# Refining a nanobody against a bacterial Nif11 domain-containing protein

The starting design is a 118-residue nanobody (VHH) that finds no reliable position on its target, a bacterial Nif11 domain-containing protein. Every structure and outcome here is a model's prediction rather than an experimental measurement.

Target sequence: MLIQEILTKTGESTQSIVREHLMLQGFAKQSRYQAECALFEKKYGCTLDQFKQQLSVKEQENFVAEDDLLDWEYASAALEWWNDCLKSLRHVA

Starting binder: QVQLVEYGGGSVQAGGYLRLSCVASGSDFLLYNMGWYRQAPGKERELVASITYRRDTNYADSVKGRFTISRDNAKNTVYLQMNSLKPEDTAVYYCAARLFIEDVYDYWGQGTQVTVSS

Folding the sequences together gives this model.
Amino acid sequence: MLIQEILTKTGESTQSIVREHLMLQGFAKQSRYQAECALFEKKYGCTLDQFKQQLSVKEQENFVAEDDLLDWEYASAALEWWNDCLKSLRHVA
Amino acid sequence: QVQLVEYGGGSVQAGGYLRLSCVASGSDFLLYNMGWYRQAPGKERELVASITYRRDTNYADSVKGRFTISRDNAKNTVYLQMNSLKPEDTAVYYCAARLFIEDVYDYWGQGTQVTVSS
Repeated sequence: MLIQEILTKTGESTQSIVREHLMLQGFAKQSRYQAECALFEKKYGCTLDQFKQQLSVKEQENFVAEDDLLDWEYASAALEWWNDCLKSLRHVA
Repeated sequence: QVQLVEYGGGSVQAGGYLRLSCVASGSDFLLYNMGWYRQAPGKERELVASITYRRDTNYADSVKGRFTISRDNAKNTVYLQMNSLKPEDTAVYYCAARLFIEDVYDYWGQGTQVTVSS
């Protein structure tokens, strides 16, 4: 039995299956990156924007904080990307 | 969408050096893993070097020890320093970007010609 025959017999569309897969992936990624951002907020006691401001005005290097800034910025940007992806997927008729 | 523009190509004698740069426009440069590919006439495009958002690098065996990839996220720019150039390095060099490591490279620059004379 071909995959297309299965889709026809179950009443599923390729677009609907792809949408559901992407939503499940999106929820998993959202959860991961939310947790990473929360861990950095707890570690530093501030928001990412405040953390950036603190590092930009200090003259002395802090290698641990600078490495964490890279990871925190990535997690924040990735979270925003997946949030937008999920928003778009919810509006697909 | 990201747009990529390469700079720094040209002609050089064997043993010389060139530095390529690739400037990315658009948002989300931070999320992209970046790479340099090259294509000689009549050959398939091949990976030369790649760099992740955390600056983890990978190199083709043919260029290890001679080429160095780096990135400057503040300038939305990735670089390829090419030392000890050989005639075999002659190709069009393309900057490429992919979102997340599992994806195929989705965005490509127009390419810049590198010619290494004997």

Residues are numbered sequentially along each chain, not by an antibody scheme. Each trial mutates the best design so far and is compared with it.

## Trial 1

Q: What verdict would you give the CDR3 mutation Ile101Thr for binding the target?

A: Favourable; predicted binding goes up. The binder now settles into a defined position, with Thr101 against the target's Trp81. Threonine keeps isoleucine's branched shape but is smaller and more polar, which may suit a partly exposed spot. Thr101 is carried forward.

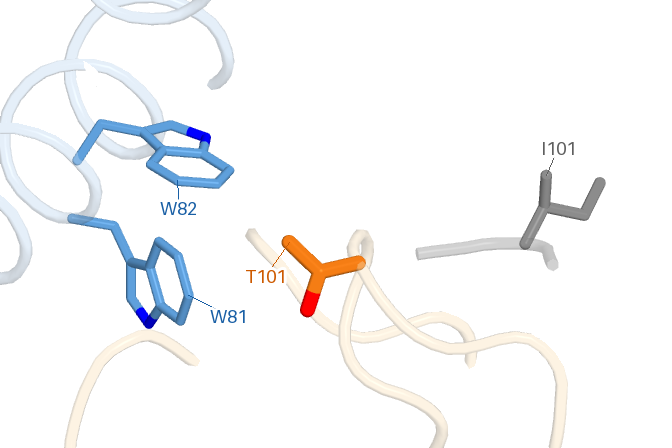
Ile101Thr near target Trp81 and Trp82, with the old binder laid onto the new pose (old side chain gray, new orange, target blue). These views use one predicted model apiece and draw its polar contacts as dashes; a bond that most other predictions lack is treated as absent in the text.

## Trial 2

Q: Does Leu99Phe, in CDR3, help or harm the binder's predicted binding?

A: It harms it. Both side chains rest against the target's Trp81, so the contacts do not explain the loss. Leu99 stays.

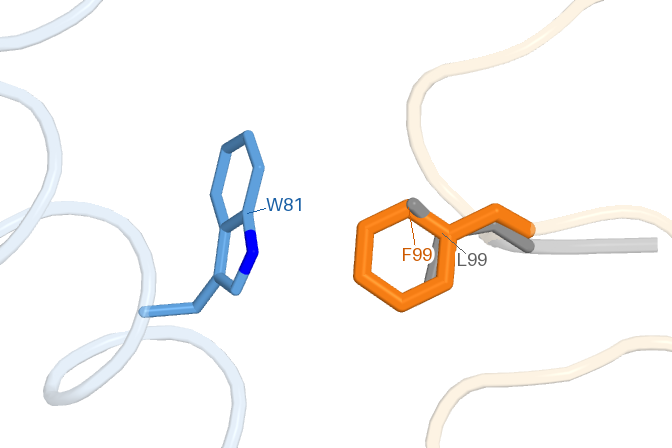
Leu99Phe beside target Trp81.

## Trial 3

Q: Does Leu30Phe, in CDR1, weaken or strengthen the modelled association?

A: It weakens it greatly. Leu30 lies against the target's Glu73 and Tyr74, but with phenylalanine the binder has no dependable placement. The rigid ring is probably too bulky here. Leu30 stays.

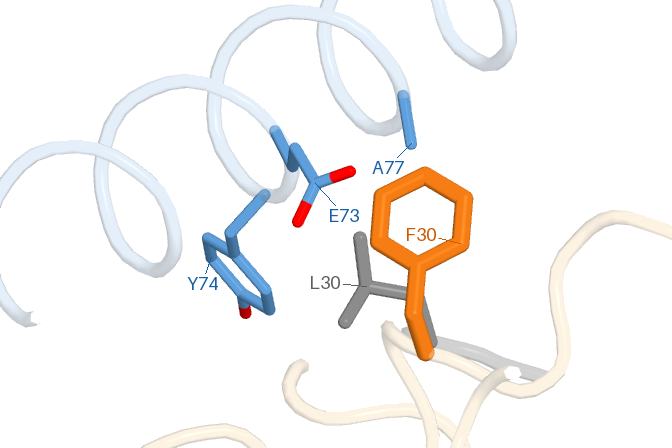
Leu30Phe, laid onto the earlier design's pose, with target Glu73, Tyr74 and Ala77.

## Trial 4

Q: Does the Leu30Ile variant lose or gain predicted affinity?

A: Neither, to any clear degree. Isoleucine matches leucine in size and hydrophobicity, and it meets the same target residues, Glu73 and Tyr74. The mutation is not adopted here.

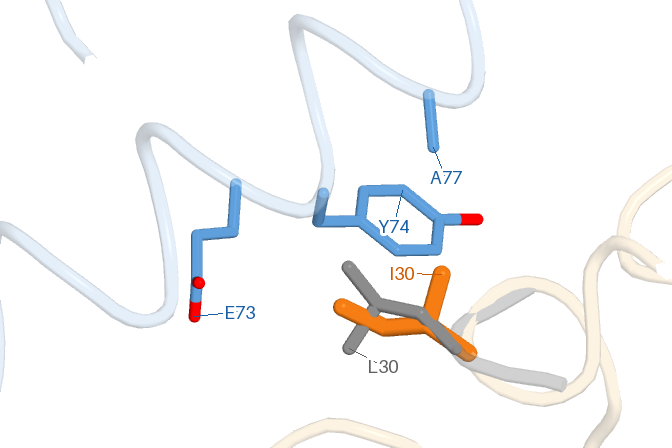
Leu30Ile with target Glu73, Tyr74 and Ala77.

## Trial 5

Q: Is a variant combining Asp28Asn, Leu30Ile and Leu99Phe likely to gain or lose affinity?

A: It is predicted to gain. In CDR1, Asp28 only grazes the target's Trp81, and the uncharged Asn28 brushes both Ala77 and Trp81. Ile30 and Phe99 keep their predecessors' partners, while the binder's Leu31 leaves Trp81.

Separately, Leu30Ile was neutral and Leu99Phe harmful, but Asp28Asn is untested alone, so its own effect cannot be told from cooperation among the three. All three are carried forward.

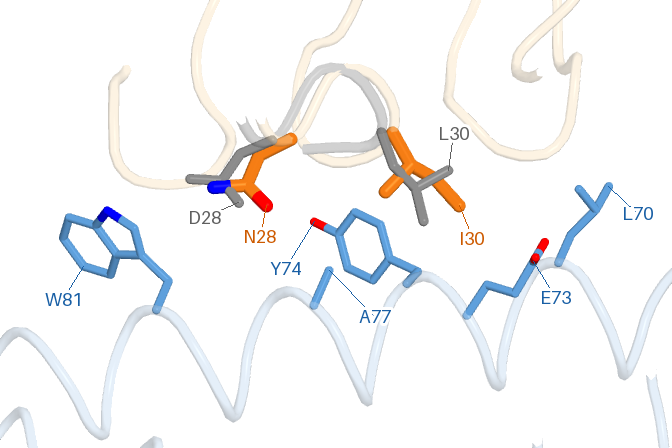
Leu30Ile and Asp28Asn with target Leu70, Glu73, Tyr74, Ala77 and Trp81.

## Trial 6

Q: Does Phe100Leu, in CDR3, hurt predicted binding?

A: Yes, badly. Phe100 nestles among the target's Tyr33, Tyr74, Ala78, Trp81 and Trp82, whereas leucine only skims Tyr74 and Ala78. The binder's Thr101 also loses Trp81. Leucine seems too small to fill this aromatic pocket, and Phe100 stays.

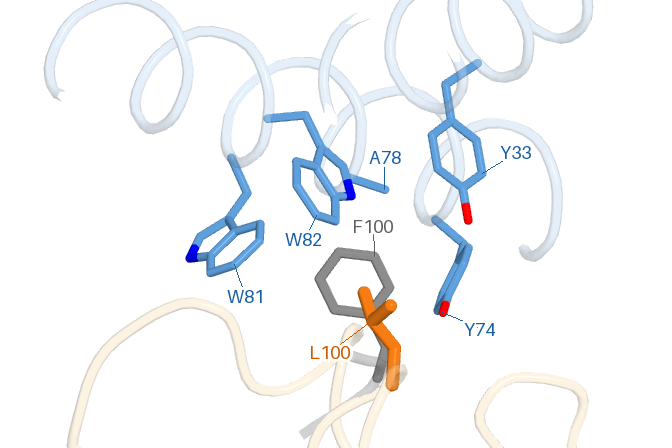
Phe100Leu among target Tyr33, Tyr74, Ala78, Trp81 and Trp82.

## Trial 7

Q: What is your verdict on Phe100Trp?

A: Very unfavourable; predicted binding drops sharply. Of phenylalanine's partners on the target, tryptophan keeps only Tyr74. The binder's Ile30 loses Tyr74, though Leu31 regains Trp81. The double ring probably cannot fit the pocket, so Phe100 stays.

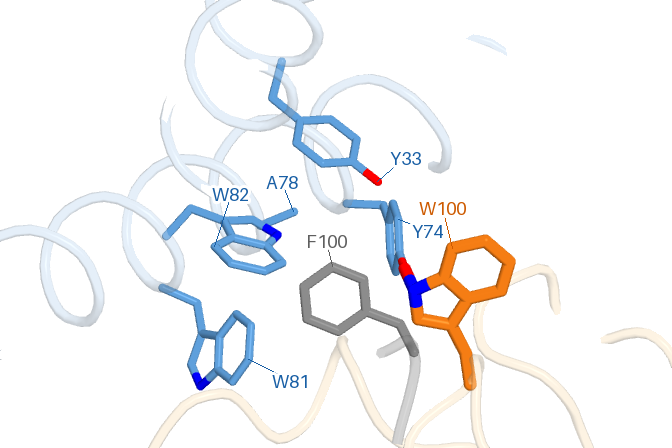
Phe100Trp among target Tyr33, Tyr74, Ala78, Trp81 and Trp82.

## Trial 8

Q: Does Phe99Met help or harm binding in the model?

A: It harms it. Methionine still lies against the target's Trp81, and the binder's Leu31 returns there too. The contacts offer no clear cause, and leucine's earlier advantage rules out a simple need for a ring. Phe99 stays.

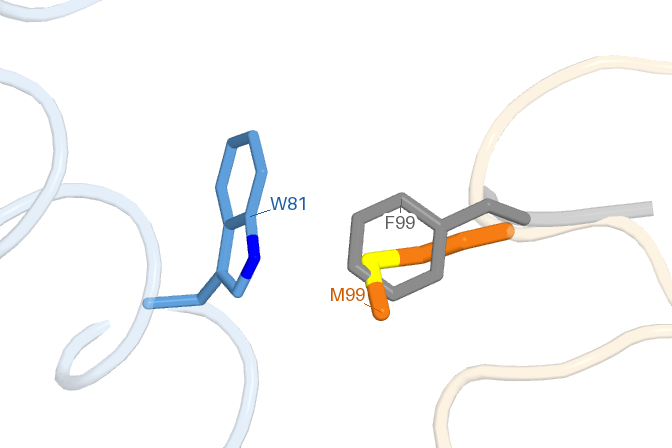
Phe99Met beside target Trp81.

## Trial 9

Q: Is Ile30Ala expected to weaken or strengthen the association?

A: To weaken it greatly. The binder no longer holds a reliable position. A lone methyl group presumably cannot cover the target's Glu73 and Tyr74 as isoleucine does. Ile30 stays.

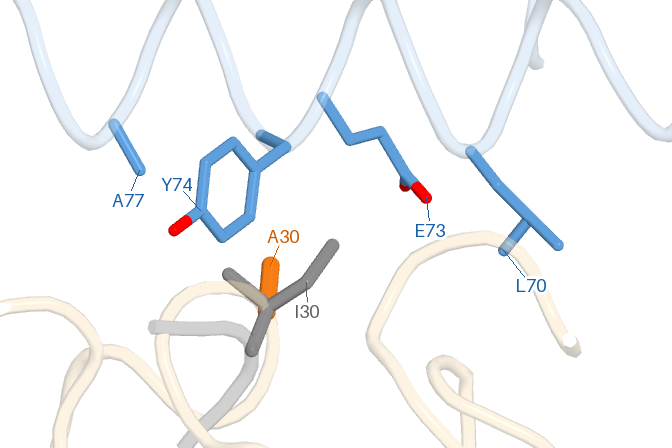
Ile30Ala with target Leu70, Glu73, Tyr74 and Ala77.

## Trial 10

Q: Does Phe99Val lose or gain predicted affinity against the best design so far?

A: It loses affinity. Valine, apparently too short to reach the target's Trp81, makes no lasting contact. Its neighbours loosen too: Phe100 loses the target's Tyr33 and Tyr74, and Thr101 loses Trp81. The binder's Leu31 picks up Trp81, but that does not compensate. Phe99 stays.

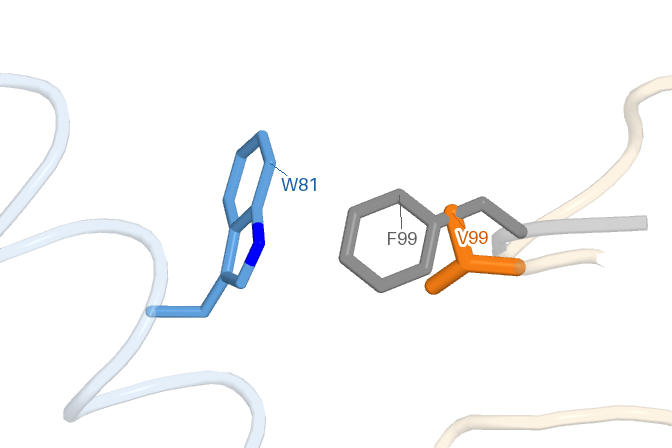
Phe99Val beside target Trp81.

## Trial 11

Q: Assess whether Ile30Thr is likely to gain or lose affinity.

A: A large loss is predicted. Threonine makes only glancing contact with the target's Glu73 and Tyr74, although the binder's Leu31 again reaches Trp81. Taken together, the variants at position 30 suggest a need for a medium-sized aliphatic side chain. Ile30 stays.

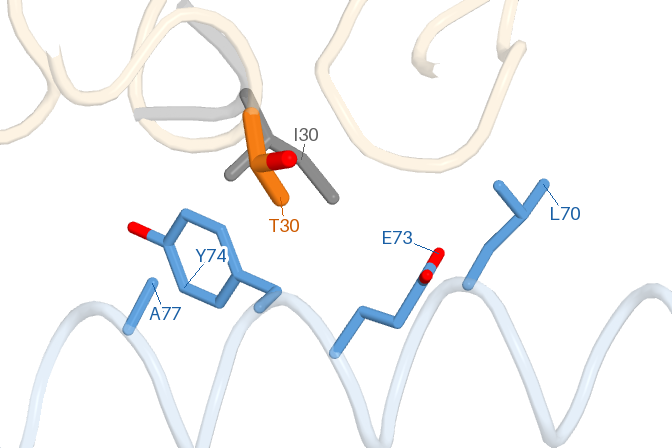
Ile30Thr with target Leu70, Glu73, Tyr74 and Ala77.

## Trial 12

Q: Do Tyr53Val and Arg54Lys in CDR2, together with Phe100Tyr, hurt predicted binding?

A: Yes, they hurt it. Tyr53 lies against the target's Leu70, Asp71 and Tyr74 and hydrogen-bonds to Asp71, while Arg54 forms salt bridges with Asp67 and Asp71. Val53 and Lys54 each touch only Tyr74, though the binder's Arg55 takes up a salt bridge with Asp71.

Tyr100 hydrogen-bonds to the target's Tyr33 and Trp82 but keeps close packing only with Tyr74. The binder's Leu31 gains Trp81 and Thr101 loses it. This trial cannot apportion the blame, and none of the three is kept.

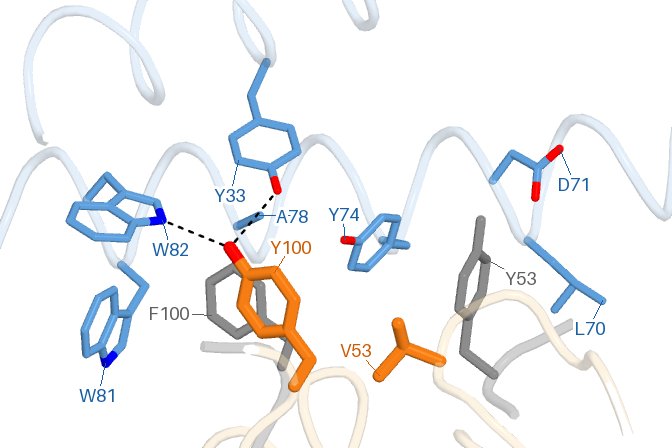
Phe100Tyr and Tyr53Val with target Tyr33, Leu70, Asp71, Tyr74, Ala78, Trp81 and Trp82.

## Trial 13

Q: What verdict would you give Phe100Tyr alone?

A: Very unfavourable; modelled binding falls steeply. Tyrosine hydrogen-bonds to the target's Tyr33 and Trp82 and sits against Tyr33 and Tyr74, but loses its packing with Ala78, Trp81 and Trp82. Again the binder's Thr101 loses Trp81 as Leu31 gains it.

The hydroxyl probably shifts the ring out of its seat. The loss exceeds that in trial 12, so the CDR2 pair may have cushioned it there. Phe100 stays.

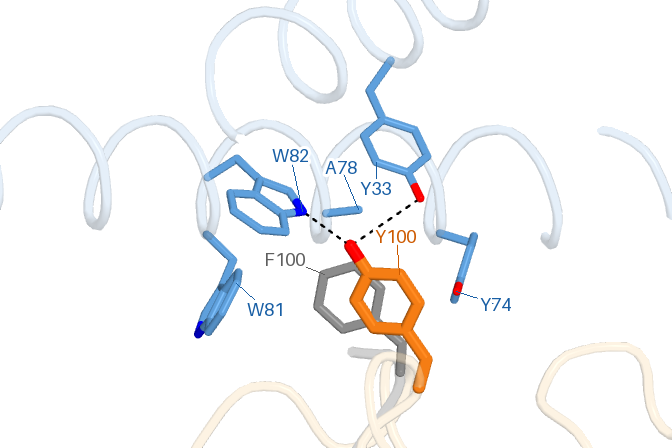
Phe100Tyr among target Tyr33, Tyr74, Ala78, Trp81 and Trp82.

## Trial 14

Q: Tell me plainly whether Glu102Ser, in CDR3, helps or harms predicted binding.

A: It helps. Neither side chain touches the target consistently, though the binder's Arg54 gains contact with the target's Leu70. The effect may be indirect, through loop shape or the removal of a negative charge from a binder facing an acidic patch. Ser102 is carried forward.

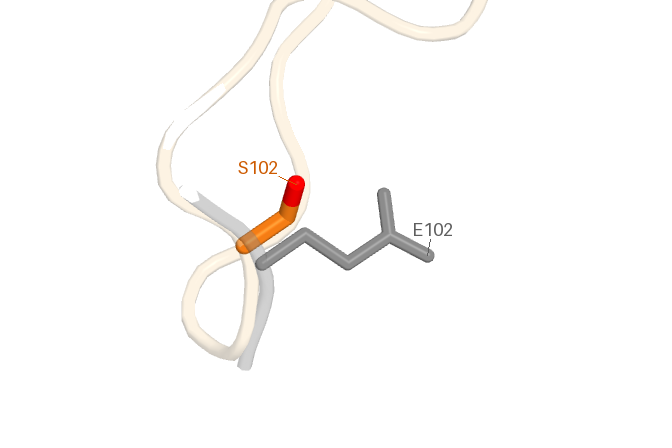
Glu102Ser, with no target residue close enough to draw.

## Trial 15

Q: Do Ile30Phe, Phe100Leu and Thr101Val together weaken or strengthen the modelled association?

A: They weaken it severely. The binder loses its defined position, and with it the dependable contacts of Ile30 with the target's Glu73 and Tyr74, Phe100 with the pocket, and Thr101 with Trp81. Phe30 and Leu100 were each very damaging earlier, so little can be inferred about Val101. None is kept.

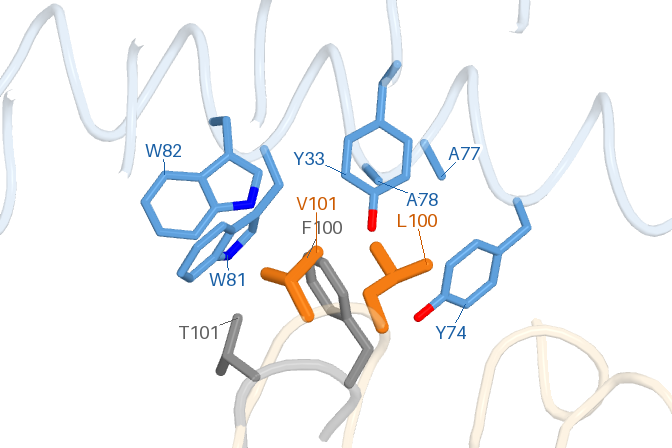
Phe100Leu and Thr101Val with target Tyr33, Tyr74, Ala77, Ala78, Trp81 and Trp82.

## Trial 16

Q: Does Asp103Ser, in CDR3, lose or gain predicted affinity?

A: Neither; it stays about level. Position 103 makes no lasting target contact with either side chain. The binder's Arg54 loses the target's Leu70 at no evident cost, so that contact probably does not explain trial 14. Asp103 stays.

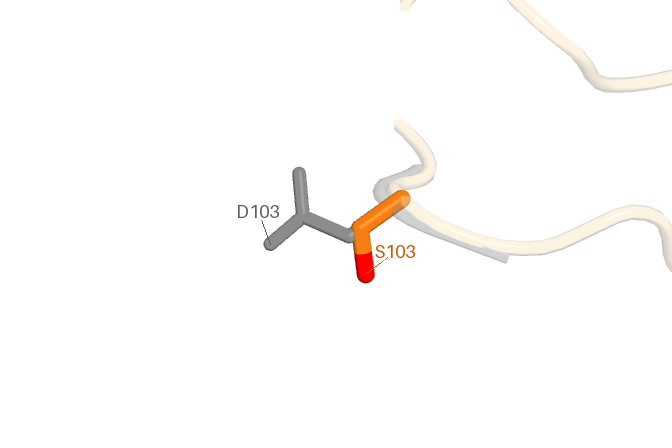
Asp103Ser, with no target residue close enough to draw.

## Trial 17

Q: Is Asp106Ala, in CDR3, likely to gain or lose affinity?

A: Likely neither; predicted affinity holds. Neither residue engages the target steadily. Like trial 16, this suggests that removing negative charge is not enough in itself. Asp106 stays.

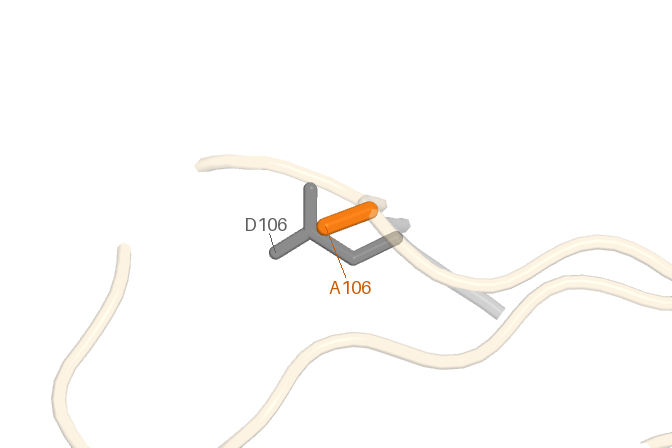
Asp106Ala, with no target residue close enough to draw.

## What this target wants

The best design overall comes from trial 14 and carries Asp28Asn, Leu30Ile, Leu99Phe, Ile101Thr and Glu102Ser. It is predicted to bind far better than the starting design, with a confidently modelled interface on the target's helices.

Final binder: QVQLVEYGGGSVQAGGYLRLSCVASGSNFILYNMGWYRQAPGKERELVASITYRRDTNYADSVKGRFTISRDNAKNTVYLQMNSLKPEDTAVYYCAARFFTSDVYDYWGQGTQVTVSS

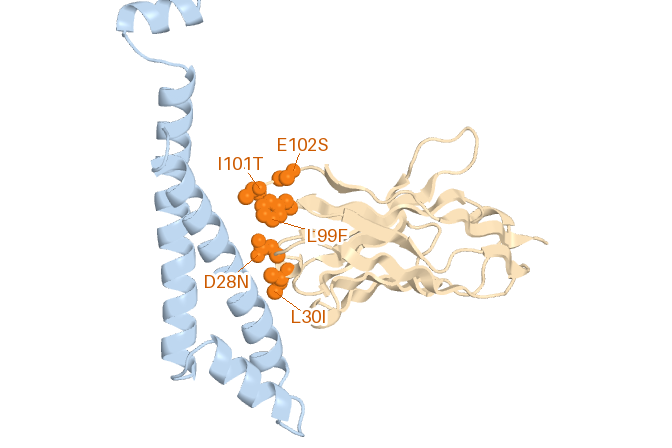
The whole final complex, with the target pale blue, the binder pale orange and side chains that differ from the start as orange spheres.

The predictions favour phenylalanine at binder position 100, filling the target pocket of Tyr33, Tyr74, Ala78, Trp81 and Trp82. Beside it, the target's Trp81 is best met by threonine at 101 and a sizeable hydrophobic residue at 99, where the choice between leucine and phenylalanine may depend on CDR1. Serine is favoured over glutamate at 102, despite making no steady contact.

In CDR1, they favour leucine or isoleucine at 30 against the target's Glu73 and Tyr74, with the binder's Leu31 covering Tyr74, Ala77 and Ala78. In CDR2, Tyr53 and Arg54 supply a hydrogen bond and salt bridges to the target's acidic Asp67 and Asp71 patch, though neither was mutated alone.

The predictions argue against small, polar or aromatic residues at 30, methionine or valine at 99, and leucine, tryptophan or tyrosine at 100, even when the replacement brings new hydrogen bonds.